# A minibinder against a sigma-70 family RNA polymerase sigma factor

A phenylalanine projects from a helix of the target, offering its ring to a binder amid other hydrophobic side chains and a largely acidic rim. The target is a sigma-70 family RNA polymerase sigma factor, and the design is a helical minibinder of 79 residues. Every structure and binding effect described here comes from computation, not experiment.

Target sequence: MTTRTGTDTDAGTGTGTDAAAIERSLREPESFAGIFDRHYDAIHGYAARRLGPVAADDVAAETFLIAFDRRGDYDLRRPDARPWLYGIASNLIARRRRAEARHYTALARTGADGPSEGPEERAADRLDASAARRPLAAALADLNDGDRDVLLLVAWAGLTPTEAGEALGLPAGTIRSRLHRARTRVRAALPDHLKESA

Starting binder: MSDEYIKELEGVLLIAERRADRLDEDSPAARRFREREEEFIEELRKFDGEDPEEYERLMRKLKEIIKEFLRDIREEEEQ

Predicted structure:
């Protein structure tokens, strides 16, 4: 039950929280390195899923540079900096809506053209995964920007709806309605018959 | 405060140094970063720690060094 944190011993100490590292960094800026170490790969992976790997390099780097510049504004009552960092990343992704749309279009095509020349092991599984990738990419592209942001913060960043509200600066009711709407549209775009008939 | 700007620049630099320390000693990305870092440190030594416009110029330059470093790491890992 307690293995969810991924920390067994030392990361859970009082000096190991994100808030503690950020607080120390106000006097000793190098202490911010712990935030980078803990979160860079997750932020980069999220941005890469949304924009592709090239644009993700810029988004991830700029996320942490902006976070460093703004660390004095961090709410120290929050021990987990993920909502704050994903909020910064979301704003940067929002500046790149056309790149995001192009990436989803490319994912729909790449899923069909992937250079998999391996054995035909589980061809049905591979066909099912490929068949679902195109409708998902299209559904994501079709969502309005706000619904997409909420959905993907929950689904890909692993934030709770409350945390997504903190990240985006939105009321809980707004988050819940956007998440419901986004999930409904995505589910409708993934035809059950396609998955079952393939 | 005469050392506040320098501490900010050094803090950002140390973040990148910690990332570089995780790479193999013969990493091309790490080597290029350290070459750019060496040049940046020479500029930092000339900085008196007081001029806010010079601080902003140095911070922009440092941010560009870090962005290129992180890009180099990703390209290196694809090999």
């Amino acid at each position: 039950m307690t293995t969810r944190t991924g920390t067994d011993t030392d990361a859970g100490t009082g000096t190991g929280t994100d808030a503690a590292a950020i607080e120390r960094s106000l006097r000793e800026p190098e202490s911010f390195a712990g935030i980078f170490d803990r979160h860079y790969d997750a932020i980069h992976g999220y941005a890469a899923r949304r924009l592709g790997p090239v644009a993700a390099d810029d988004v991830a780097a700029e996320t942490f540079l902006i976070a460093f510049d703004r660390r004095g504004d961090y709410d120290l009552r929050r021990p987990d900096a993920r909502p704050w960092l994903y909020g910064i990343a979301s704003n940067l992704i929002a500046r790149r809506r056309r790149a995001e749309a192009r990436h989803y279009t490319a994912l729909a095509r790449t899923g069909a053209d992937g250079p998999s020349e391996g054995p035909e092991e589980r061809a049905a599984d591979r066909l099912d995964a490929s068949a679902a990738r195109r409708p998902l990419a299209a559904a994501l592209a079709d969502l309005n920007d706000g619904d997409r942001d909420v959905l993907l913060l929950v689904a890909w960043a692993g934030l709770t709806p409350t945390e997504a509200g903190e990240a985006l600066g939105l009321p809980a009711g707004t988050i819940r309605s956007r998440l419901h709407r986004a999930r409904t549209r995505v589910r409708a775009a993934l035809p059950d018959h396609l998955k079952e008939s393939a | 405060m005469s050392d506040e700007y320098i501490k900010e620049l050094e803090g950002v630099l140390l973040i990148a140094e910690r990332r570089a320390d995780r790479l193999d000693e013969d990493s091309p990305a790490a080597r290029r970063f350290r070459e750019r870092e060496e040049e940046f440190i020479e500029e930092l030594r000339k900085f008196d720690g007081e001029d806010p416009e010079e601080y902003e110029r140095l911070m922009r330059k440092l941010k560009e060094i870090i962005k290129e470093f992180l890009r180099d790491i990703r390209e290196e890992e694809e090999q």

The phenylalanine is target F68, which meets E8, V12 and I15 on binder helix 1. Binder helix 3 lies alongside, over target A61 and L65. Each candidate is made from the best design so far, called the baseline, and compared with it.

## The edges of the interface

The first candidate is K7N+R74M. Binder K7, on helix 1, rests against target P29, and R74, on helix 3, against target P53. With both mutations applied, predicted binding is reduced. The model cannot place this candidate reliably, so its new contacts are unknown. Losing positive charge near an acidic surface may contribute.

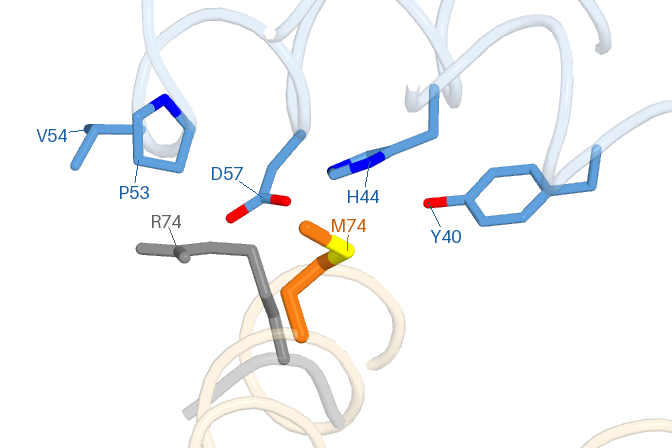
R74M is overlaid on the baseline pose near target Y40, H44, P53 and D57, with the old side chain gray, the new one orange and target residues blue. Throughout, dashed lines are the polar contacts of just the one model drawn; the text counts only contacts that most of the models share.

In R18K+R22Y, both mutations fall on helix 1. Binder R18 lies against target A33 and forms a salt bridge with D37, which binder R22 only grazes. According to the prediction, this candidate binds worse than the baseline. No dependable pose emerges. Replacing both arginines may weaken the pairing with target D37, but neither mutation is isolated.

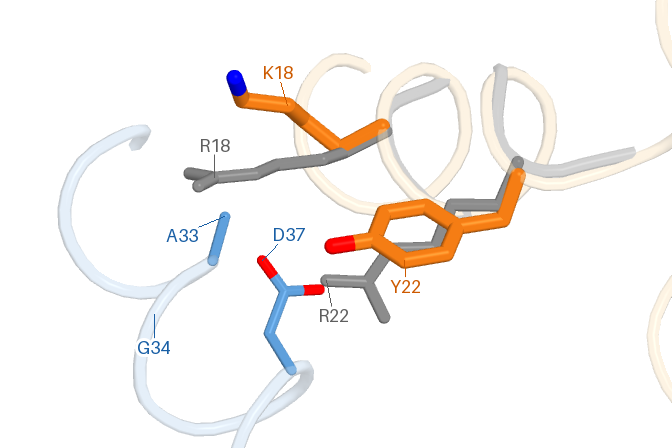
R18K+R22Y is overlaid on the baseline pose beside target A33, G34 and D37.

G11R+R74N replaces binder G11, which just reaches target P29, and the arginine against target P53. With this pair in place, the binder is expected to bind far worse. Its position is uncertain. One possibility is that arginine needs more room than the glycine site offers.

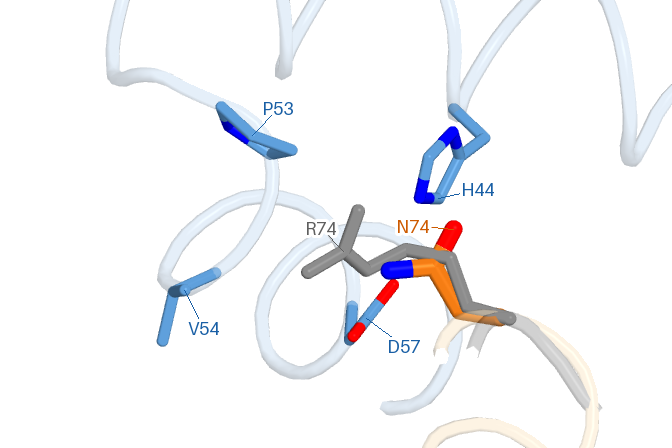
R74N is superimposed on the baseline pose near target H44, P53, V54 and D57.

## Helix 1 and the aromatic patch

E8A+K67V changes binder E8, which touches target F68 and pairs with R71, and binder K67, which has no consistent partner. The computed affinity trails that of the baseline. The complex is poorly defined, but alanine cannot form the salt bridge, a plausible cost.

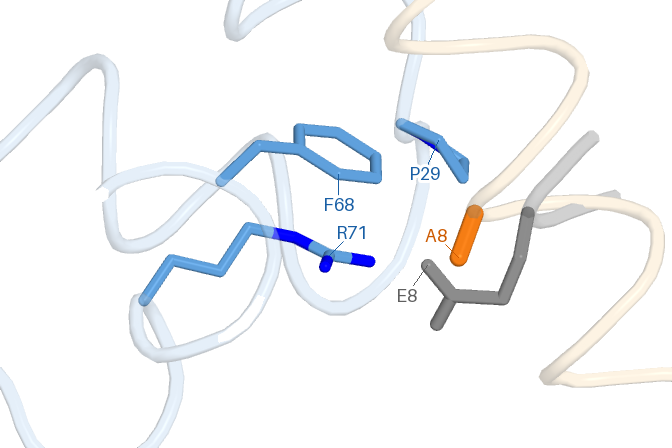
E8A is shown with target P29, F68 and R71.

Next comes G11E+L14V, where binder G11 skims target P29 and L14 leans on target E30. With these mutations applied, modelled binding is weaker. There is no trustworthy pose to inspect, although a new carboxylate near target E30 could be repelled.

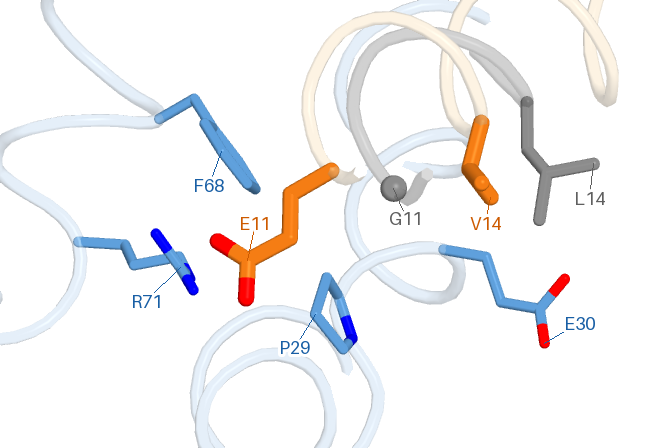
G11E+L14V is shown with target P29, E30, F68 and R71.

V12E+L14M alters the binder valine against target F68 and the leucine against target E30. The prediction has this candidate binding far worse than the baseline. Its contacts are unresolved. A likely difficulty is that glutamate must shed water to lie against a hydrophobic ring, though the methionine may also contribute.

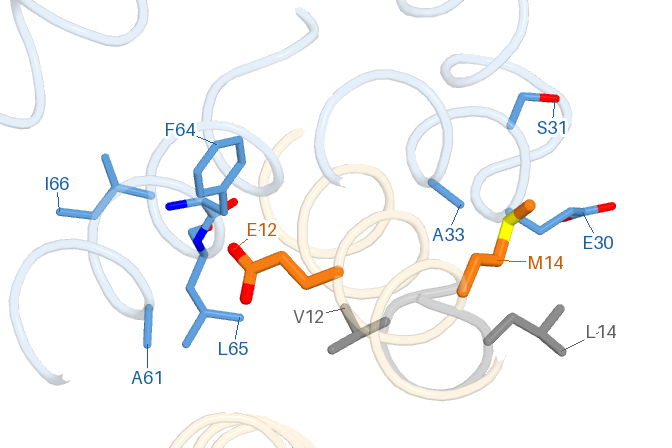
V12E+L14M is overlaid on the baseline pose near target E30, A33, F64 and L65.

E8Y+V12M replaces binder residues that both touch target F68, with E8 also pairing with target R71. With the two in place, the binder is expected to bind less well. The model settles on no clear arrangement. Larger side chains may crowd the ring, and tyrosine lacks the charge for the salt bridge.

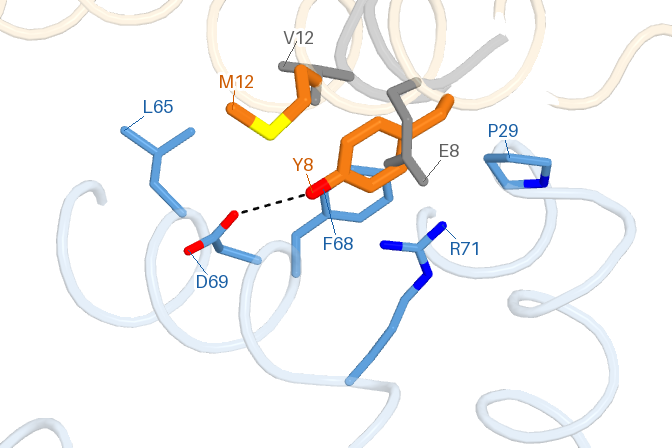
E8Y+V12M is shown with target P29, L65, F68, D69 and R71.

L14N+I15N changes binder L14, beside target E30, and I15, which nestles among target F32, F36 and F68. The predicted affinity falls far below that of the baseline. No reliable pose is available, but a small polar amide is probably a poor partner for a cluster of aromatic rings.

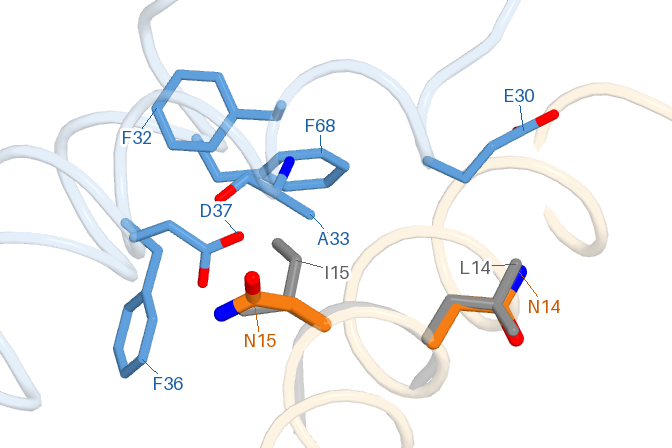
L14N+I15N is superimposed on the baseline pose near target E30, F32, F36 and F68.

## Across the two-helix face

E8R+I66M reverses the charge of binder E8, the partner of target F68 and R71, and replaces binder I66, which brushes target L65. With both applied, computed binding is reduced. The geometry is uncertain, although arginine would presumably turn an attraction to target R71 into a repulsion.

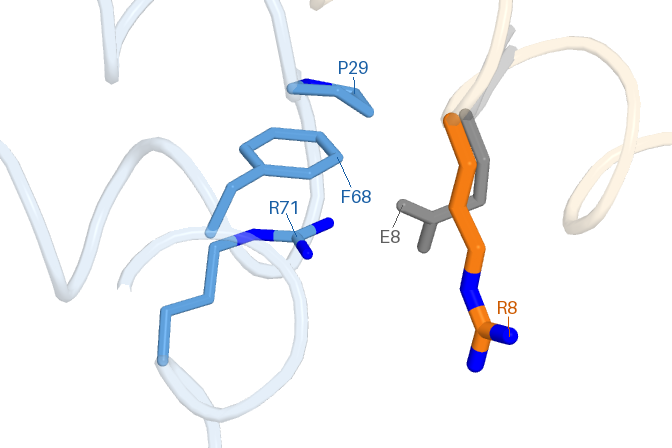
E8R is overlaid on the baseline pose beside target P29, F68 and R71.

In R22H+L70N, the outgoing binder residues are R22, lightly touching target D37, and L70, seated on target A61. According to the prediction, the candidate binds worse than the baseline. It cannot be positioned with confidence. The loss of hydrophobic cover over target A61 is one reasonable explanation.

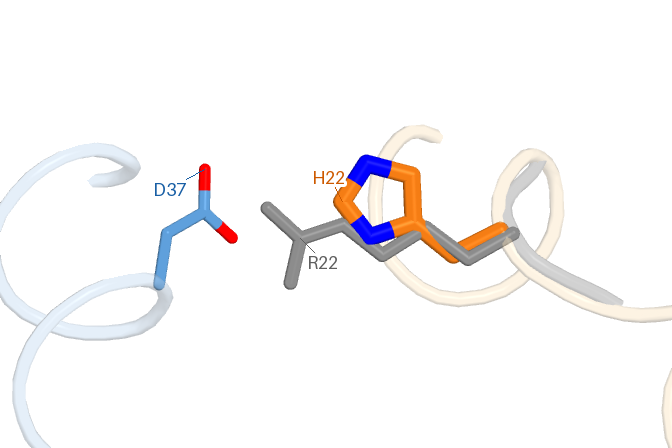
R22H is superimposed on the baseline pose next to target D37.

K7L+R18I puts hydrophobic side chains in place of binder K7, against target P29, and R18, which meets target A33 and D37. With this pair, the binder is expected to bind far worse. New contacts cannot be assigned. Isoleucine offers target D37 no countercharge, which may explain part of the drop.

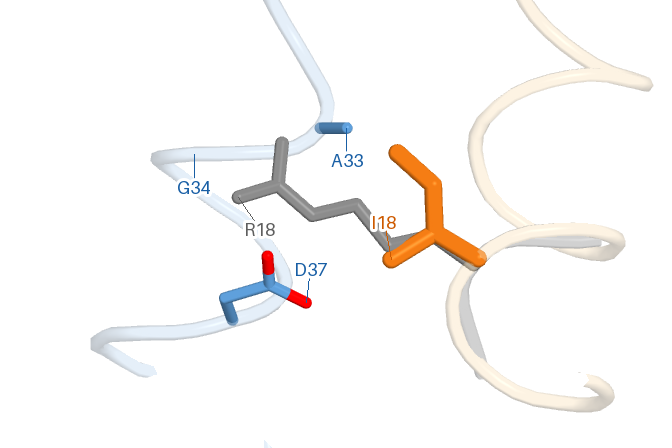
R18I is overlaid on the baseline pose near target A33, G34 and D37.

The baseline for E4Q+I66F is still the starting design, where binder E4 has no steady partner and I66 hardly reaches target L65. The computed affinity far exceeds that of the baseline. Binder F66 now lies against target F36, A61 and L65, while Q4 only skims target L26, R27 and P29. Binder K67 gains a salt bridge with target E62 and contact with L65, and binder E8 reaches target P29.

The larger ring probably fills hydrophobic space that isoleucine leaves open, although no candidate separates its effect from that of E4Q. Both mutations are carried forward as the new baseline.

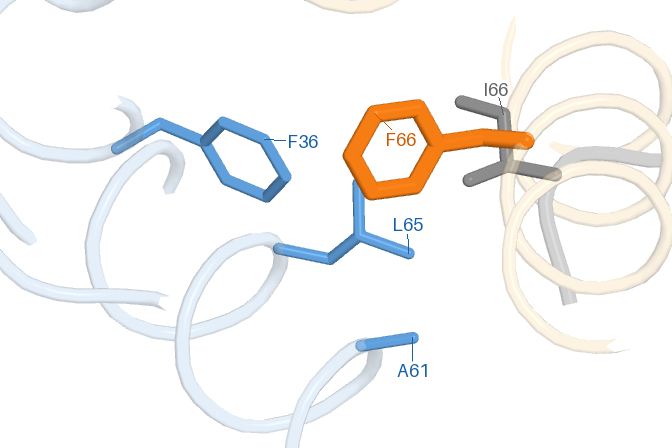
I66F is shown with target F36, A61 and L65.

## The hydrophobic centre and its charged rim

L14A+I15M shortens binder L14, against target E30, and replaces I15, which in this baseline touches target F32, A33 and F36. With both applied, predicted binding is enhanced. Binder A14 still meets target E30, and M15 keeps the isoleucine's partners while adding target F68. Elsewhere, binder R74 gains a hydrogen bond to target H44 and leaves P53, and binder E8 loses target P29.

Flexible methionine may fit between the rings better than branched isoleucine while remaining hydrophobic, unlike asparagine. Alanine's share in the gain is unknown. Both mutations join the baseline.

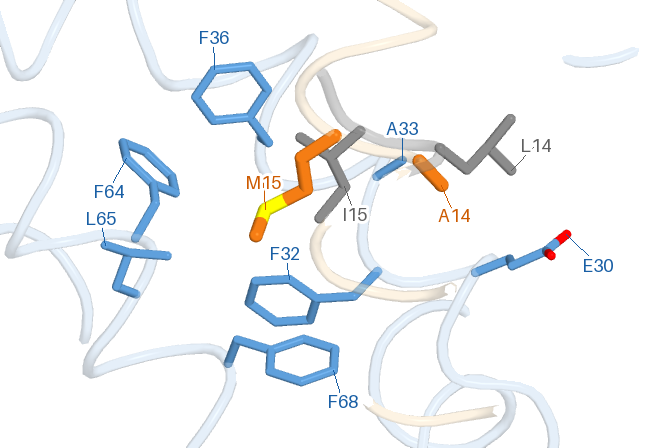
L14A+I15M is shown with target E30, F32, A33, F36 and F68.

K7R+F66D changes binder K7, on target P29, and F66, on target F36, A61 and L65. The prediction has this candidate binding worse than the baseline. Binder R7 touches target E28 and P29 and forms a salt bridge with E30, but D66 scarcely reaches target A61 and L65.

Helix 1 also shifts its contacts. Binder M15 trades target A33 for F64, and binder E8 and R18 gain target P29 and F36, respectively. Binder A14 loses target E30, and R19 loses its salt bridge with target D41. Putting a short acid in the hydrophobic centre probably outweighs the gains, and neither mutation is kept.

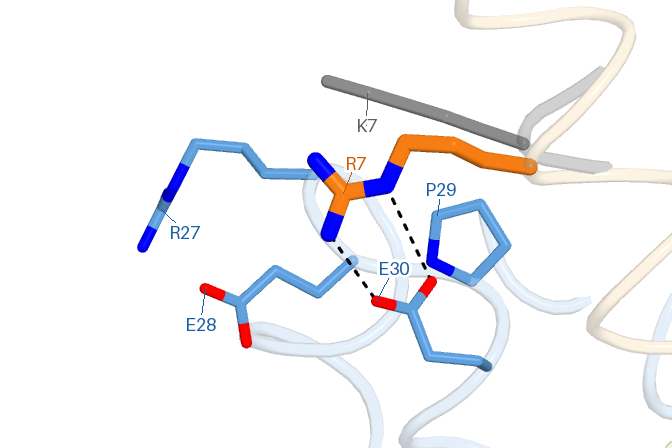
K7R is shown with target R27, E28, P29 and E30.

In R18K+R74Y, binder R18 starts against target A33, paired with D37. Binder R74 lies along target Y40, H44 and D57, with a salt bridge to D41 and a hydrogen bond to H44. With both mutations in place, the binder is expected to bind about as well as the baseline. Binder K18 touches target A33 and D37, and Y74 retains target Y40, H44 and D57, but the salt bridges and hydrogen bond are gone.

The contacts do not fully explain this tolerance; perhaps the retained packing matters more here than the polar bonds. The baseline stays unchanged.

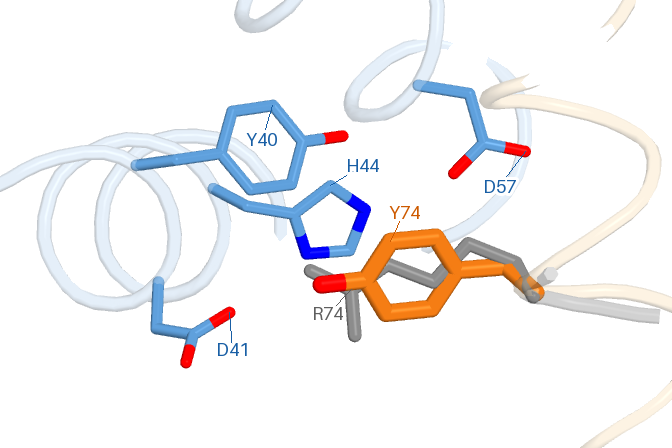
R74Y is shown with target Y40, D41, H44 and D57.

## The interface as a whole

The best design overall carries E4Q+L14A+I15M+I66F. It has a confidently modelled interface and is predicted to bind far better than the start.

Final binder: MSDQYIKELEGVLAMAERRADRLDEDSPAARRFREREEEFIEELRKFDGEDPEEYERLMRKLKEIFKEFLRDIREEEEQ

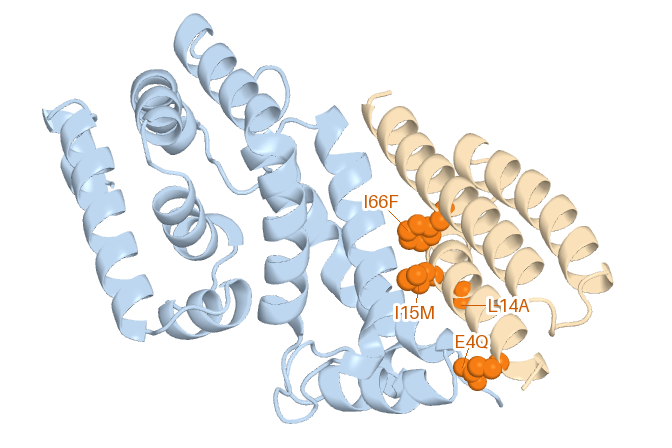
The whole final complex shows the target in pale blue and the binder in pale orange, with side chains that differ from the start as orange spheres.

The predictions favor a hydrophobic centre built from both binder helices. An aromatic ring at position 66 covers target F36, A61 and L65, and a flexible methionine at 15 reaches target F32, F36 and F68. Binder V12 and L70 extend this nonpolar surface, and alanine suffices at 14. Because the mutations come in pairs, these preferences remain inferences.

Around the centre, the favored design matches charges. Binder E8 pairs with target R71, while binder R18 and R22 face target D37, and R19 and R74 face target D41. Binder K63, K67 and R71 meet target D69, E62 and D58, respectively. Not every salt bridge appears essential, since lysine at 18 together with tyrosine at 74 is tolerated.

The predictions disfavor candidates with acidic or small polar side chains at binder positions 12, 15, 66 or 70. They also argue for keeping glutamate at 8 and a positive charge at 18, and against replacing glycine at 11 with a large charged residue.